# Designing a minibinder against a homing endonuclease domain

## The target surface

The patch of target covered here is mixed: the chain's N-terminus, a short charged loop, a histidine-bearing loop running into a helix, and a second helix that carries a tryptophan and several acids. It belongs to a DOD-type homing endonuclease domain-containing protein from Actinomycetes, and the sequence shown may be one domain of it. Homing endonucleases are enzymes that cut DNA at long, specific sites.

Target sequence: MDKYAYLLGIYLGDGCVSPVSDPGKQVWALRIFCADAYPGLIDECVEAVRAIRPDNRIRLLPLTGCTEVNSHSKHWPCLLPQHGPGRKHDRPISLEAWQREAVSEYTENFVRGLIHSDGSRSTNRVRHRLKSGDRWYEYPRYFFTNESADIMRLFTDALDRLGIEWKRSNRNNISIAKKEAVARLDEFVGPKY

The binder was a 63-residue minibinder made mostly of helices.

Starting binder sequence: MSSSGKSREFSREIFRFILRKFLKNPEIIEKAKEEFGEDDLEKIFEDEDLFEKFLKFFNRLFR

Backbone model:
């Protein structure tokens, strides 16, 4: 279930489930769009998809600046019941009861998936001019950006469950900047690779 | 076309997870027996089409 919680997180950020164009078959494609800059995250996404549907072929389809991790199965809609027409921010998104239990038990895996897809870790550098000379301080921060109020709520609820402090920067952005909160995220997320 | 046991193994993992988390409510088990019958419930571990039907039933039950 840990690989499923991770997959659910990365799906909610960068994925979709759509029907395949063959009218005689009820086959669906899971498609996850991974930035080419992070080959390690592509590998983790592939391993999560393989853990859920090991008998189905996984395709890596090159796009401009990203790779689509693609898997065909008739069971993707029941495994990811949040699928639907249009953009996720244009429709309600809620977890089913079994998914809520999975996220409750594997909350770190779920948050890792969300940050790998729609989050980032960056380091701010601040110069302090002292009488002894310039001194540079590095302040790592996490950000999460999503246009869906529902997905944002799933993310902040998961952070609350883990006791990780956050602040809303605007309607679509969360900032995690407290040293203890960043250190806690670094235990199971860290920089993208 | 050979359906290996590996994908069924994950379907079994979800089914066991649901049973473990919701077993304390015997009403859920009783409703599942009414919907599928005891024979078909035993086959959920082996038949992914029955697993899909069960998961849809379970989702409706907990709306």
């Amino acid at each position: 279930m840990d690989k499923y919680a991770y997959l659910l997180g990365i799906y909610l950020g960068d994925g979709c489930v759509s029907p395949v164009s063959d009218p005689g078959k009820q086959v669906w494609a899971l498609r996850i769009f991974c930035a080419d800059a992070y080959p390690g995250l592509i590998d983790e996404c592939v391993e999560a998809v393989r853990a859920i549907r090991p008998d189905n072929r996984i395709r890596l389809l090159p796009l401009t600046g990203c790779t689509e991790v693609n898997s065909h199965s008739k069971h993707w809609p029941c495994l990811l019941p949040q699928h639907g027409p249009g953009r996720k921010h244009d429709r309600p998104i809620s977890l089913e009861a079994w998914q809520r239990e999975a996220v409750s038990e594997y909350t770190e895996n779920f948050v890792r998936g969300l940050i790998h897809s729609d989050g980032s870790r960056s380091t701010n550098r601040v110069r302090h001019r002292l009488k002894s000379g310039d001194r540079w301080y590095e302040y790592p921060r996490y950000f999460f950006t999503n246009e869906s109020a529902d997905i944002m709520r799933l993310f902040t609820d998961a952070l609350d469950r883990l006791g990780i402090e956050w602040k809303r920067s605007n309607r679509n952005n969360i900032s995690i900047a407290k040293k203890e909160a960043v250190a806690r995220l670094d235990e199971f997320v860290g920089p993208k690779y | 076309m050979s359906s290996s046991g590996k994908s069924r193994e994950f379907s079994r993992e979800i089914f066991r997870f649901i049973l473990r988390k919701f077993l304390k409510n015997p009403e859920i088990i009783e409703k599942a027996k009414e919907e599928f019958g005891e024979d078909d419930l035993e086959k959920i571990f082996e038949d992914e089409d029955l697993f899909e039907k069960f998961l849809k039933f379970f989702n409706r039950l907990f709306r």

On the target, the greasy part of the patch includes M1, Y4, I52, L79, A97 and W98. Around it sit positive charges at R53, K74 and R100, and negative ones at D2, D55, E96, E101 and E105. Everything below was computed: none of these binders was made or tested, and every effect on binding is a prediction.

Each round applied its edits to the best design so far, the baseline. The model could not place the starting design on the target with any certainty, so its residues had no contacts worth quoting.

## Helices 1 and 4

Round 1 made three edits in the binder's helix 1: S7->E, F17->L and K21->F. No old contacts could be trusted. The edited design was predicted to bind less well, and the baseline stayed. It had no reliable placement either, so the contacts give no reason. The edits had added an acid, trimmed an aromatic ring and replaced a positive charge with a greasy ring, all at once.

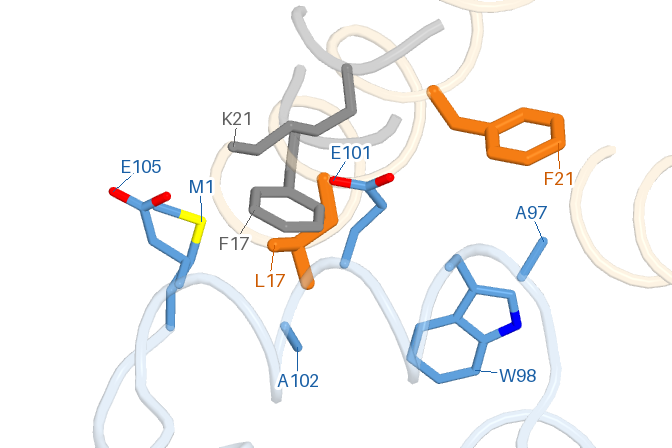
Close-up of F17->L and K21->F, with old side chains in gray, new ones in orange, and target residues M1, A97, W98, E101, A102 and E105 in blue. Dashes in these pictures mark polar contacts in a single prediction; only those that persist from model to model count as bonds in the text.

Round 2 paired E52->D in helix 4 with F62->P in the C-terminal loop, again without a trusted pose. The calculation saw practically no difference, and the baseline was kept. E52->D preserved the negative charge and only shortened the side chain, which may be why it mattered little. The placement remained uncertain.

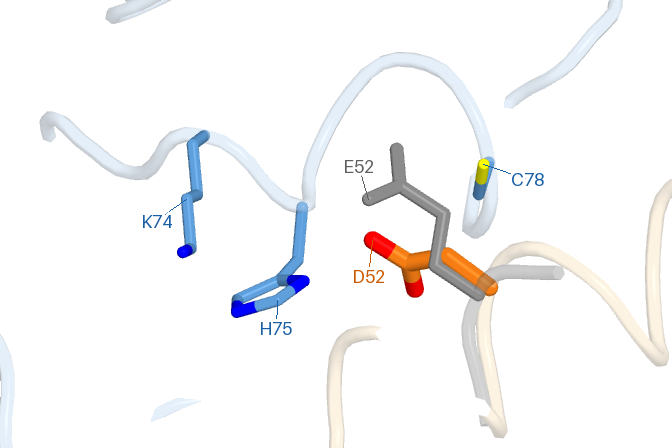
Close-up of E52->D, with target residues K74, H75 and C78.

Round 3 edited helix 4 with E48->K and the C-terminal loop with F62->L. The calculation disfavored the pair, and the baseline did not change. With no dependable contacts, the cause is open. The larger chemical change was the reversal of charge at 48, in a very acidic stretch of the binder.

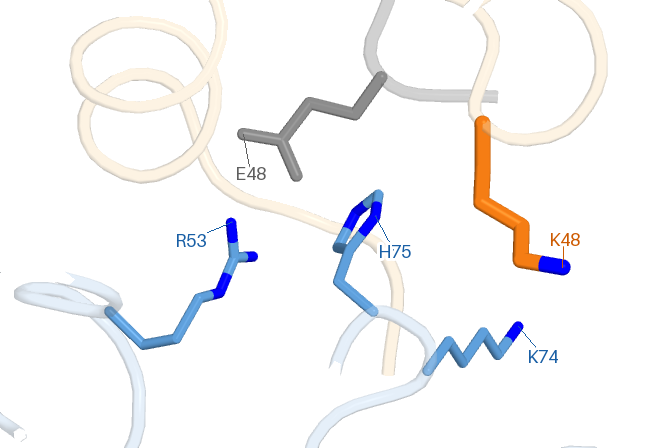
Close-up of E48->K, with target residues R53, K74 and H75.

## Around D55, W98 and E96

Round 4 introduced S7->D near the start of helix 1 and F58->L in helix 4. Neither old residue had a reliable contact. The modelled interface improved greatly, and this design became the new baseline. It now had a confident placement. D7 lay against the target's R53 and D55, formed a salt bridge with R53, and hydrogen-bonded to both residues through its own backbone; its side chain also bonded to the backbone of D55. L58 rested on W98. The opposite charges of D7 and R53 probably helped, despite the like charge of D55 nearby, but the two edits were not separated.

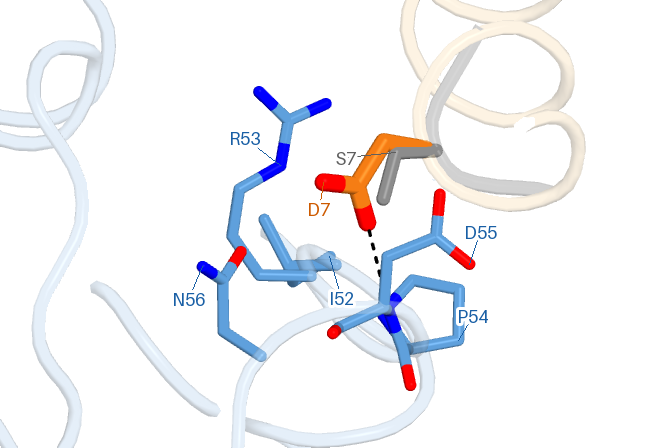
Close-up of S7->D, with target residues I52, R53, P54, D55 and N56.

Round 5 changed L55->I in helix 4 and R63->N at the C-terminal end. L55 had nestled against the target's C78 and W98, and R63 had formed a salt bridge with E96. The new design was far less likely to bind, by the model, so the baseline held. The confident pose was gone. Asparagine has no charge to pair with E96, and isoleucine has a different shape from leucine; either could have contributed.

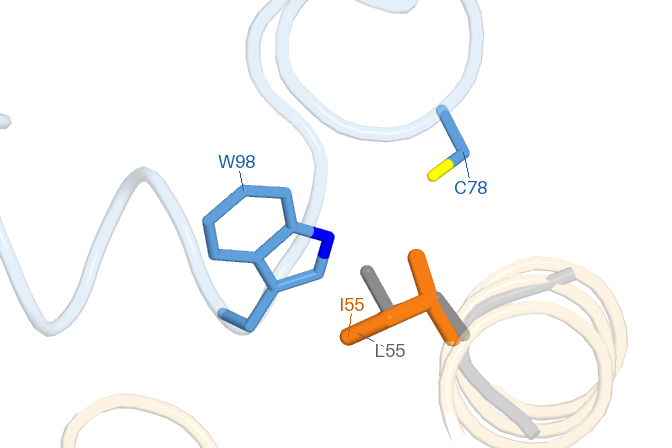
Close-up of L55->I, with target residues C78 and W98.

Round 6 tried I14->L in helix 1 together with R63->K. I14 had touched the target's M1, while R63 held its salt bridge with E96. The combination was predicted to boost binding, and it was carried forward. L14 now reached both M1 and W98, a plausible source of the gain. K63 had no lasting contact, and S4 lost a backbone hydrogen bond to D55, so the picture was not all positive.

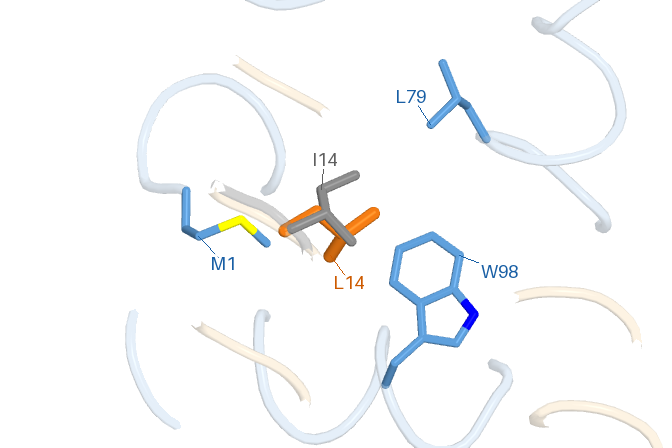
Close-up of I14->L, with target residues M1, L79 and W98.

## From M1 to K74

Round 7 made three edits along helix 1: F10->L, F17->L and R20->M. F10 had sat among the target's M1, Y4, I52 and L79. F17 had lain against M1, E101 and A102, and R20 had paired with E105. Binding was predicted to diminish sharply, leaving the baseline in place. No trustworthy pose survived. Two aromatic rings and one charge pair had been given up together, so the loss cannot be assigned to one of them.

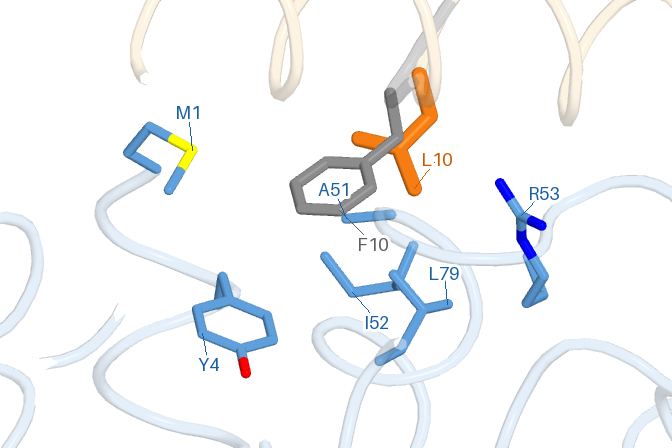
Close-up of F10->L, the variant laid onto the earlier design's pose, with target residues M1, Y4, A51, I52, R53 and L79.

Round 8 combined S3->F at the start of helix 1, L23->K in the loop after it, and E52->D in helix 4. S3 had only grazed the target's D55, L23 had touched nothing lasting, and E52 had rested on C78. The calculation favored the result, which became the baseline. F3 and K23 made no steady contact, and D52 brushed K74, H75 and C78. Elsewhere, F51 gained H75 and L55 gained L79, but E13 came near the like-charged D2. D7 lost its salt bridge with R53, F10 lost L79, and S11 lost a hydrogen bond to R53. This mixed exchange does not explain the improvement.

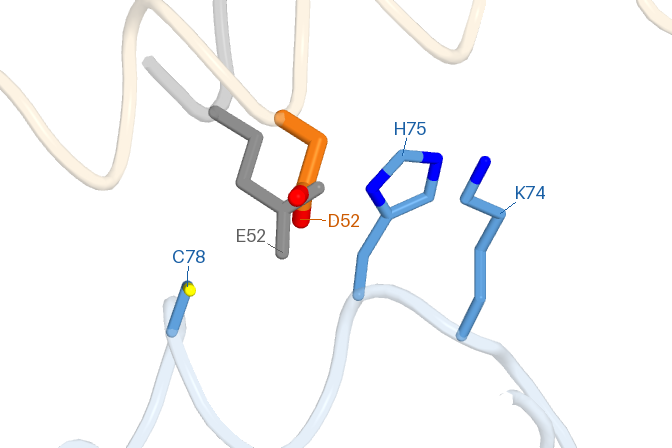
Close-up of E52->D, with target residues K74, H75 and C78.

Round 9 brought S11->G in helix 1, D49->Y in helix 4 and L61->S in the C-terminal loop. S11 had touched the target's R53 lightly, D49 had formed a salt bridge with K74, and L61 had no steady partner. The modelled interface deteriorated badly, and the edits were dropped. None of the new residues held a contact. F10 regained L79 and D52 hydrogen-bonded to H75, but F22 lost W98. Tyrosine's lack of a negative charge to offer K74 is one likely factor.

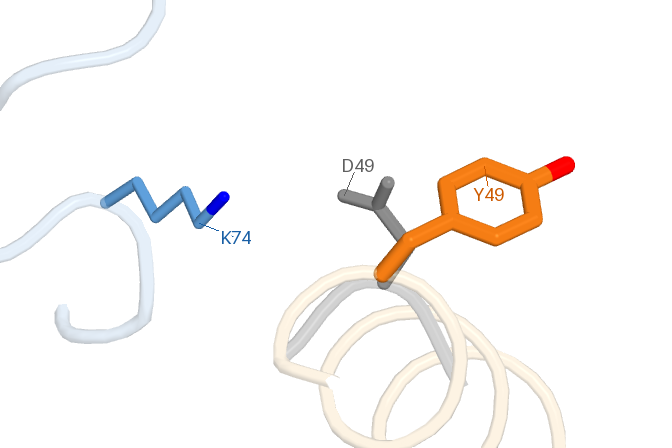
Close-up of D49->Y, with target residue K74.

Round 10 placed glutamine at three positions: F10->Q, D49->Q and L61->Q. F10 had been in contact with the target's M1, Y4 and I52, D49 had paired with K74, and L61 had touched nothing lasting. By the model, this version was far less likely to bind, and the baseline stood. Its pose could not be trusted. Glutamine is polar where F10 was greasy and neutral where D49 was charged, so both swaps probably suited their surroundings poorly.

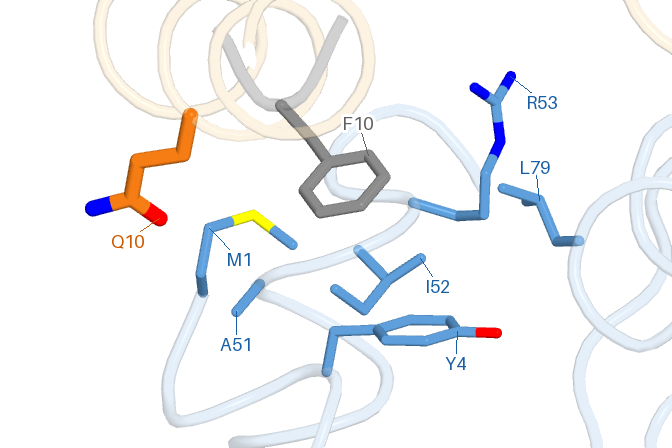
Close-up of F10->Q, with target residues M1, Y4, A51, I52, R53 and L79.

Round 11 exchanged the lengths of two acids in helix 4, with E48->D and D52->E. Both old residues had made only glancing contact with the target's K74 and H75, and D52 also with C78. Predicted binding was essentially level, and the baseline was retained. D48 lay against H75 and bonded to it through its own backbone, while E52 formed a salt bridge with K74. D7 and S11 also regained their links to R53. Why these contacts brought no gain is unclear; both positions did keep their negative charge.

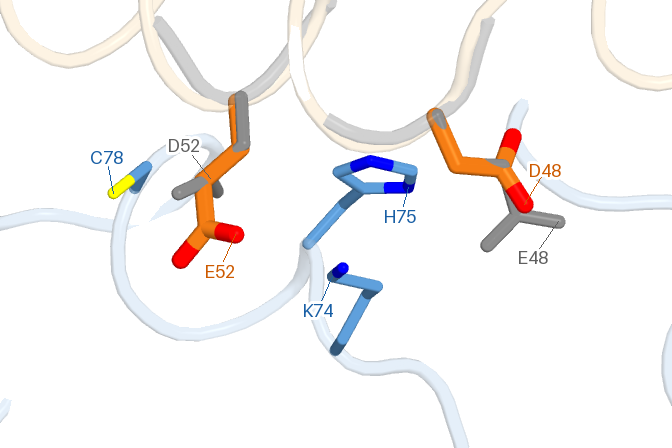
Close-up of E48->D and D52->E, with target residues K74, H75 and C78.

## The H75 loop and both ends of the binder

Round 12 joined E48->D in helix 4 to L61->I and F62->P in the C-terminal loop. E48 had brushed the target's K74 and H75, L61 had lacked a steady contact, and F62 had rested on A97. Binding was predicted to improve, and all three edits entered the baseline. D48 now lay against K74 and hydrogen-bonded to H75. I61 took up the contact with A97, which P62 only skimmed. S11 hydrogen-bonded to R53, and K63 reached S94 and E96. The fuller set of contacts around the loop may account for the gain, but no single edit can claim it.

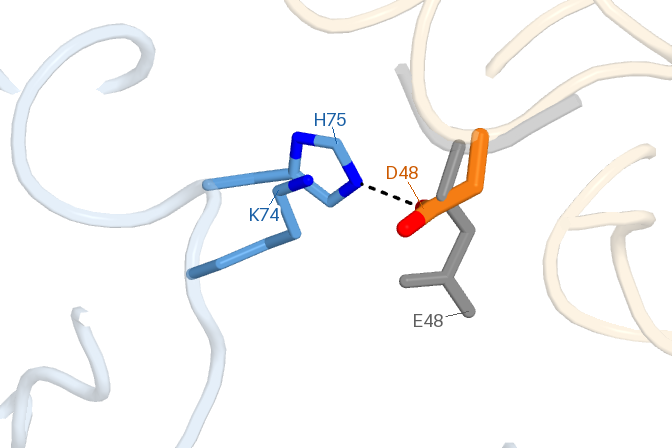
Close-up of E48->D, with target residues K74 and H75.

Round 13 turned to helix 2, with I28->V and K31->R. Neither old residue had a steady contact with the target. The calculation was indifferent, and the baseline remained. The new residues had no such contact either. Both edits were mild and kept the character of the side chain, which fits the flat result.

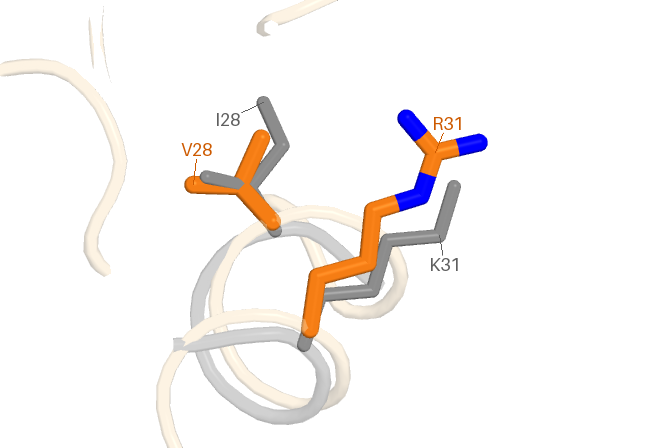
Close-up of I28->V and K31->R, with no target residue close enough to be drawn.

Round 14 edited helix 1 with S4->Y, E13->L and L14->V. S4 had lain against the target's D55 and hydrogen-bonded to it. The side chain of E13 had bonded to the backbone of M1, with D2's like charge close by, and L14 had touched M1 and W98. The calculation strongly disfavored the trio, and the baseline was unchanged. The confident pose disappeared. Leucine cannot replace E13's hydrogen bond, and valine is smaller than leucine, so several contacts may have been weakened together.

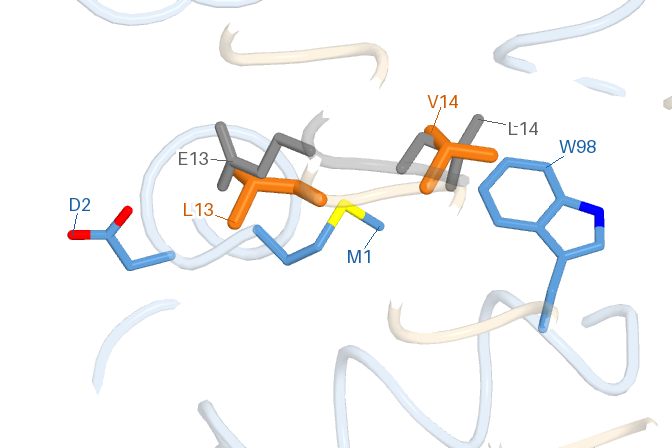
Close-up of E13->L and L14->V, with target residues M1, D2 and W98.

Round 15 changed K6->I in helix 1, and D48->N and L55->Y in helix 4. K6 had rested on the target's P54. D48 had lain against K74 and hydrogen-bonded to H75, and L55 had sat among H75, C78 and L79. The modelled interface deteriorated severely, and none of the edits was kept. No reliable placement remained. The loss of negative charge beside K74 and the bulkier ring at 55 are both possible causes.

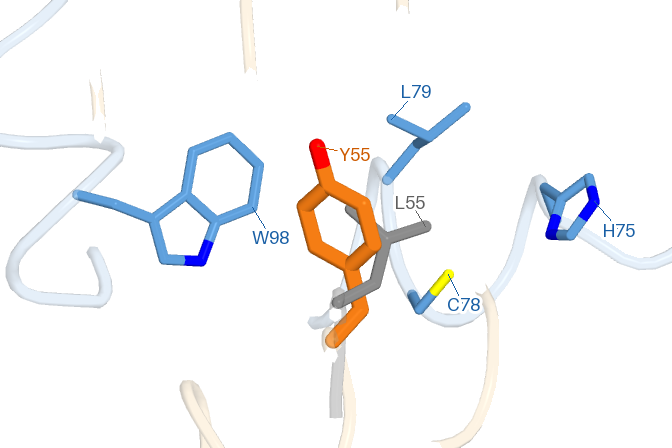
Close-up of L55->Y, with target residues H75, C78, L79 and W98.

Round 16 returned to helix 1 with D7->A, F10->Y and F22->I. D7 had been bonded to the target's R53 and D55, F10 had touched M1, Y4 and I52, and F22 had lain against A97, W98 and E101. This design was predicted to bind far less well, and the baseline survived. A7 met only P54, Y10 kept only M1, and I22 held nothing lasting. S11 lost its bond to R53, though F17 gained E105. Alanine has no charge or polar side-chain group with which to replace D7, which probably contributed.

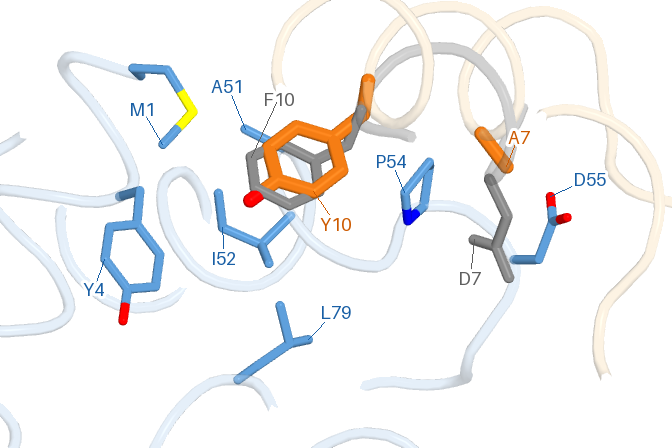
Close-up of D7->A and F10->Y, with target residues M1, Y4, A51, I52, P54, D55 and L79.

Round 17 spread four edits across the binder: R8->Q in helix 1, N25->D and G37->S in loops, and F45->P in helix 3. None of the old residues had a steady contact with the target. The model rated the new design more likely to bind, and it replaced the baseline. The new residues made no steady contact either, so the interface does not show why. An effect on the binder's own fold is possible but was not isolated.

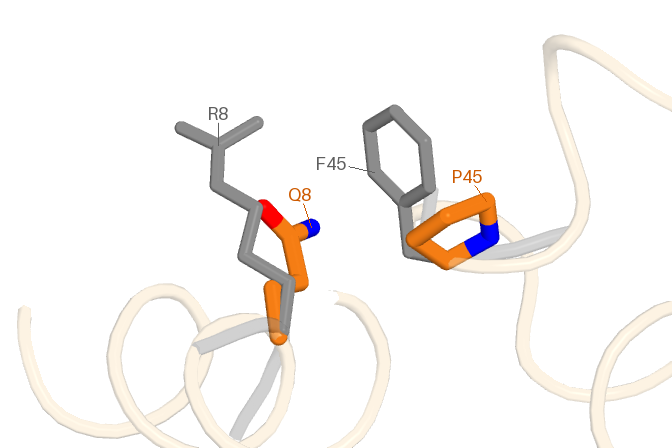
Close-up of R8->Q and F45->P, with no target residue close enough to be drawn.

The design from round 17 was the overall best, predicted to bind far better than the start and placed with confidence.

Final binder sequence: MSFSGKDQEFSRELFRFILRKFKKDPEIIEKAKEEFSEDDLEKIPEDDDLFDKFLKFLNRIPK

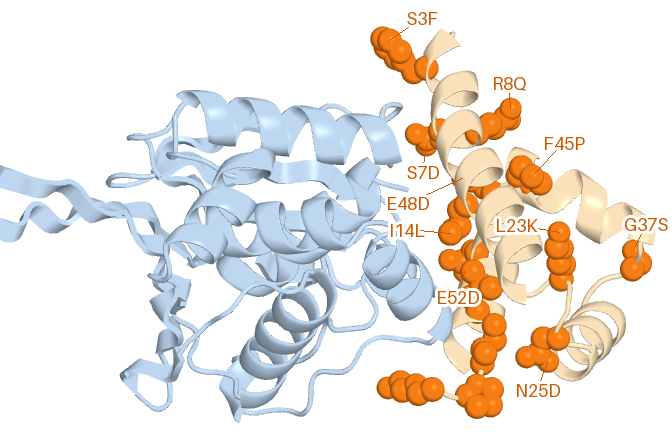
The whole final complex, with the target in pale blue, the binder in pale orange, and side chains that differ from the start as orange spheres.

## What this target wants from a binder

The predictions favor a greasy stripe along helix 1, flanked by matched charges. In the final model, F10 met the target's M1, Y4 and I52, F17 met M1, E101 and A102, and F22 met A97, W98 and E101. Every replacement tried at these positions came in a losing round, including the milder F10->Y and F17->L, though never alone. Leucine looked best at 14, where it touched M1 and W98. It also looked best at 55, beside C78 and L79, where both isoleucine and tyrosine came with heavy losses.

Charge should answer charge. Aspartate at 7 faced R53, and its arrival and its removal both coincided with large changes. An acid was favored at 49, opposite K74. At 48, aspartate or glutamate was acceptable, while lysine and asparagine appeared only in losing rounds. Position 52 tolerated either acid. R20 and K21 paired with E105, and K63 with E96.

The predictions advise against putting neutral or greasy side chains in place of these charges, and against trimming the aromatic residues of helix 1. Away from the interface there was more freedom, and round 17 suggests that edits there can still matter. Since most edits came in groups, these lessons are strongest as a pattern and weaker for any single residue.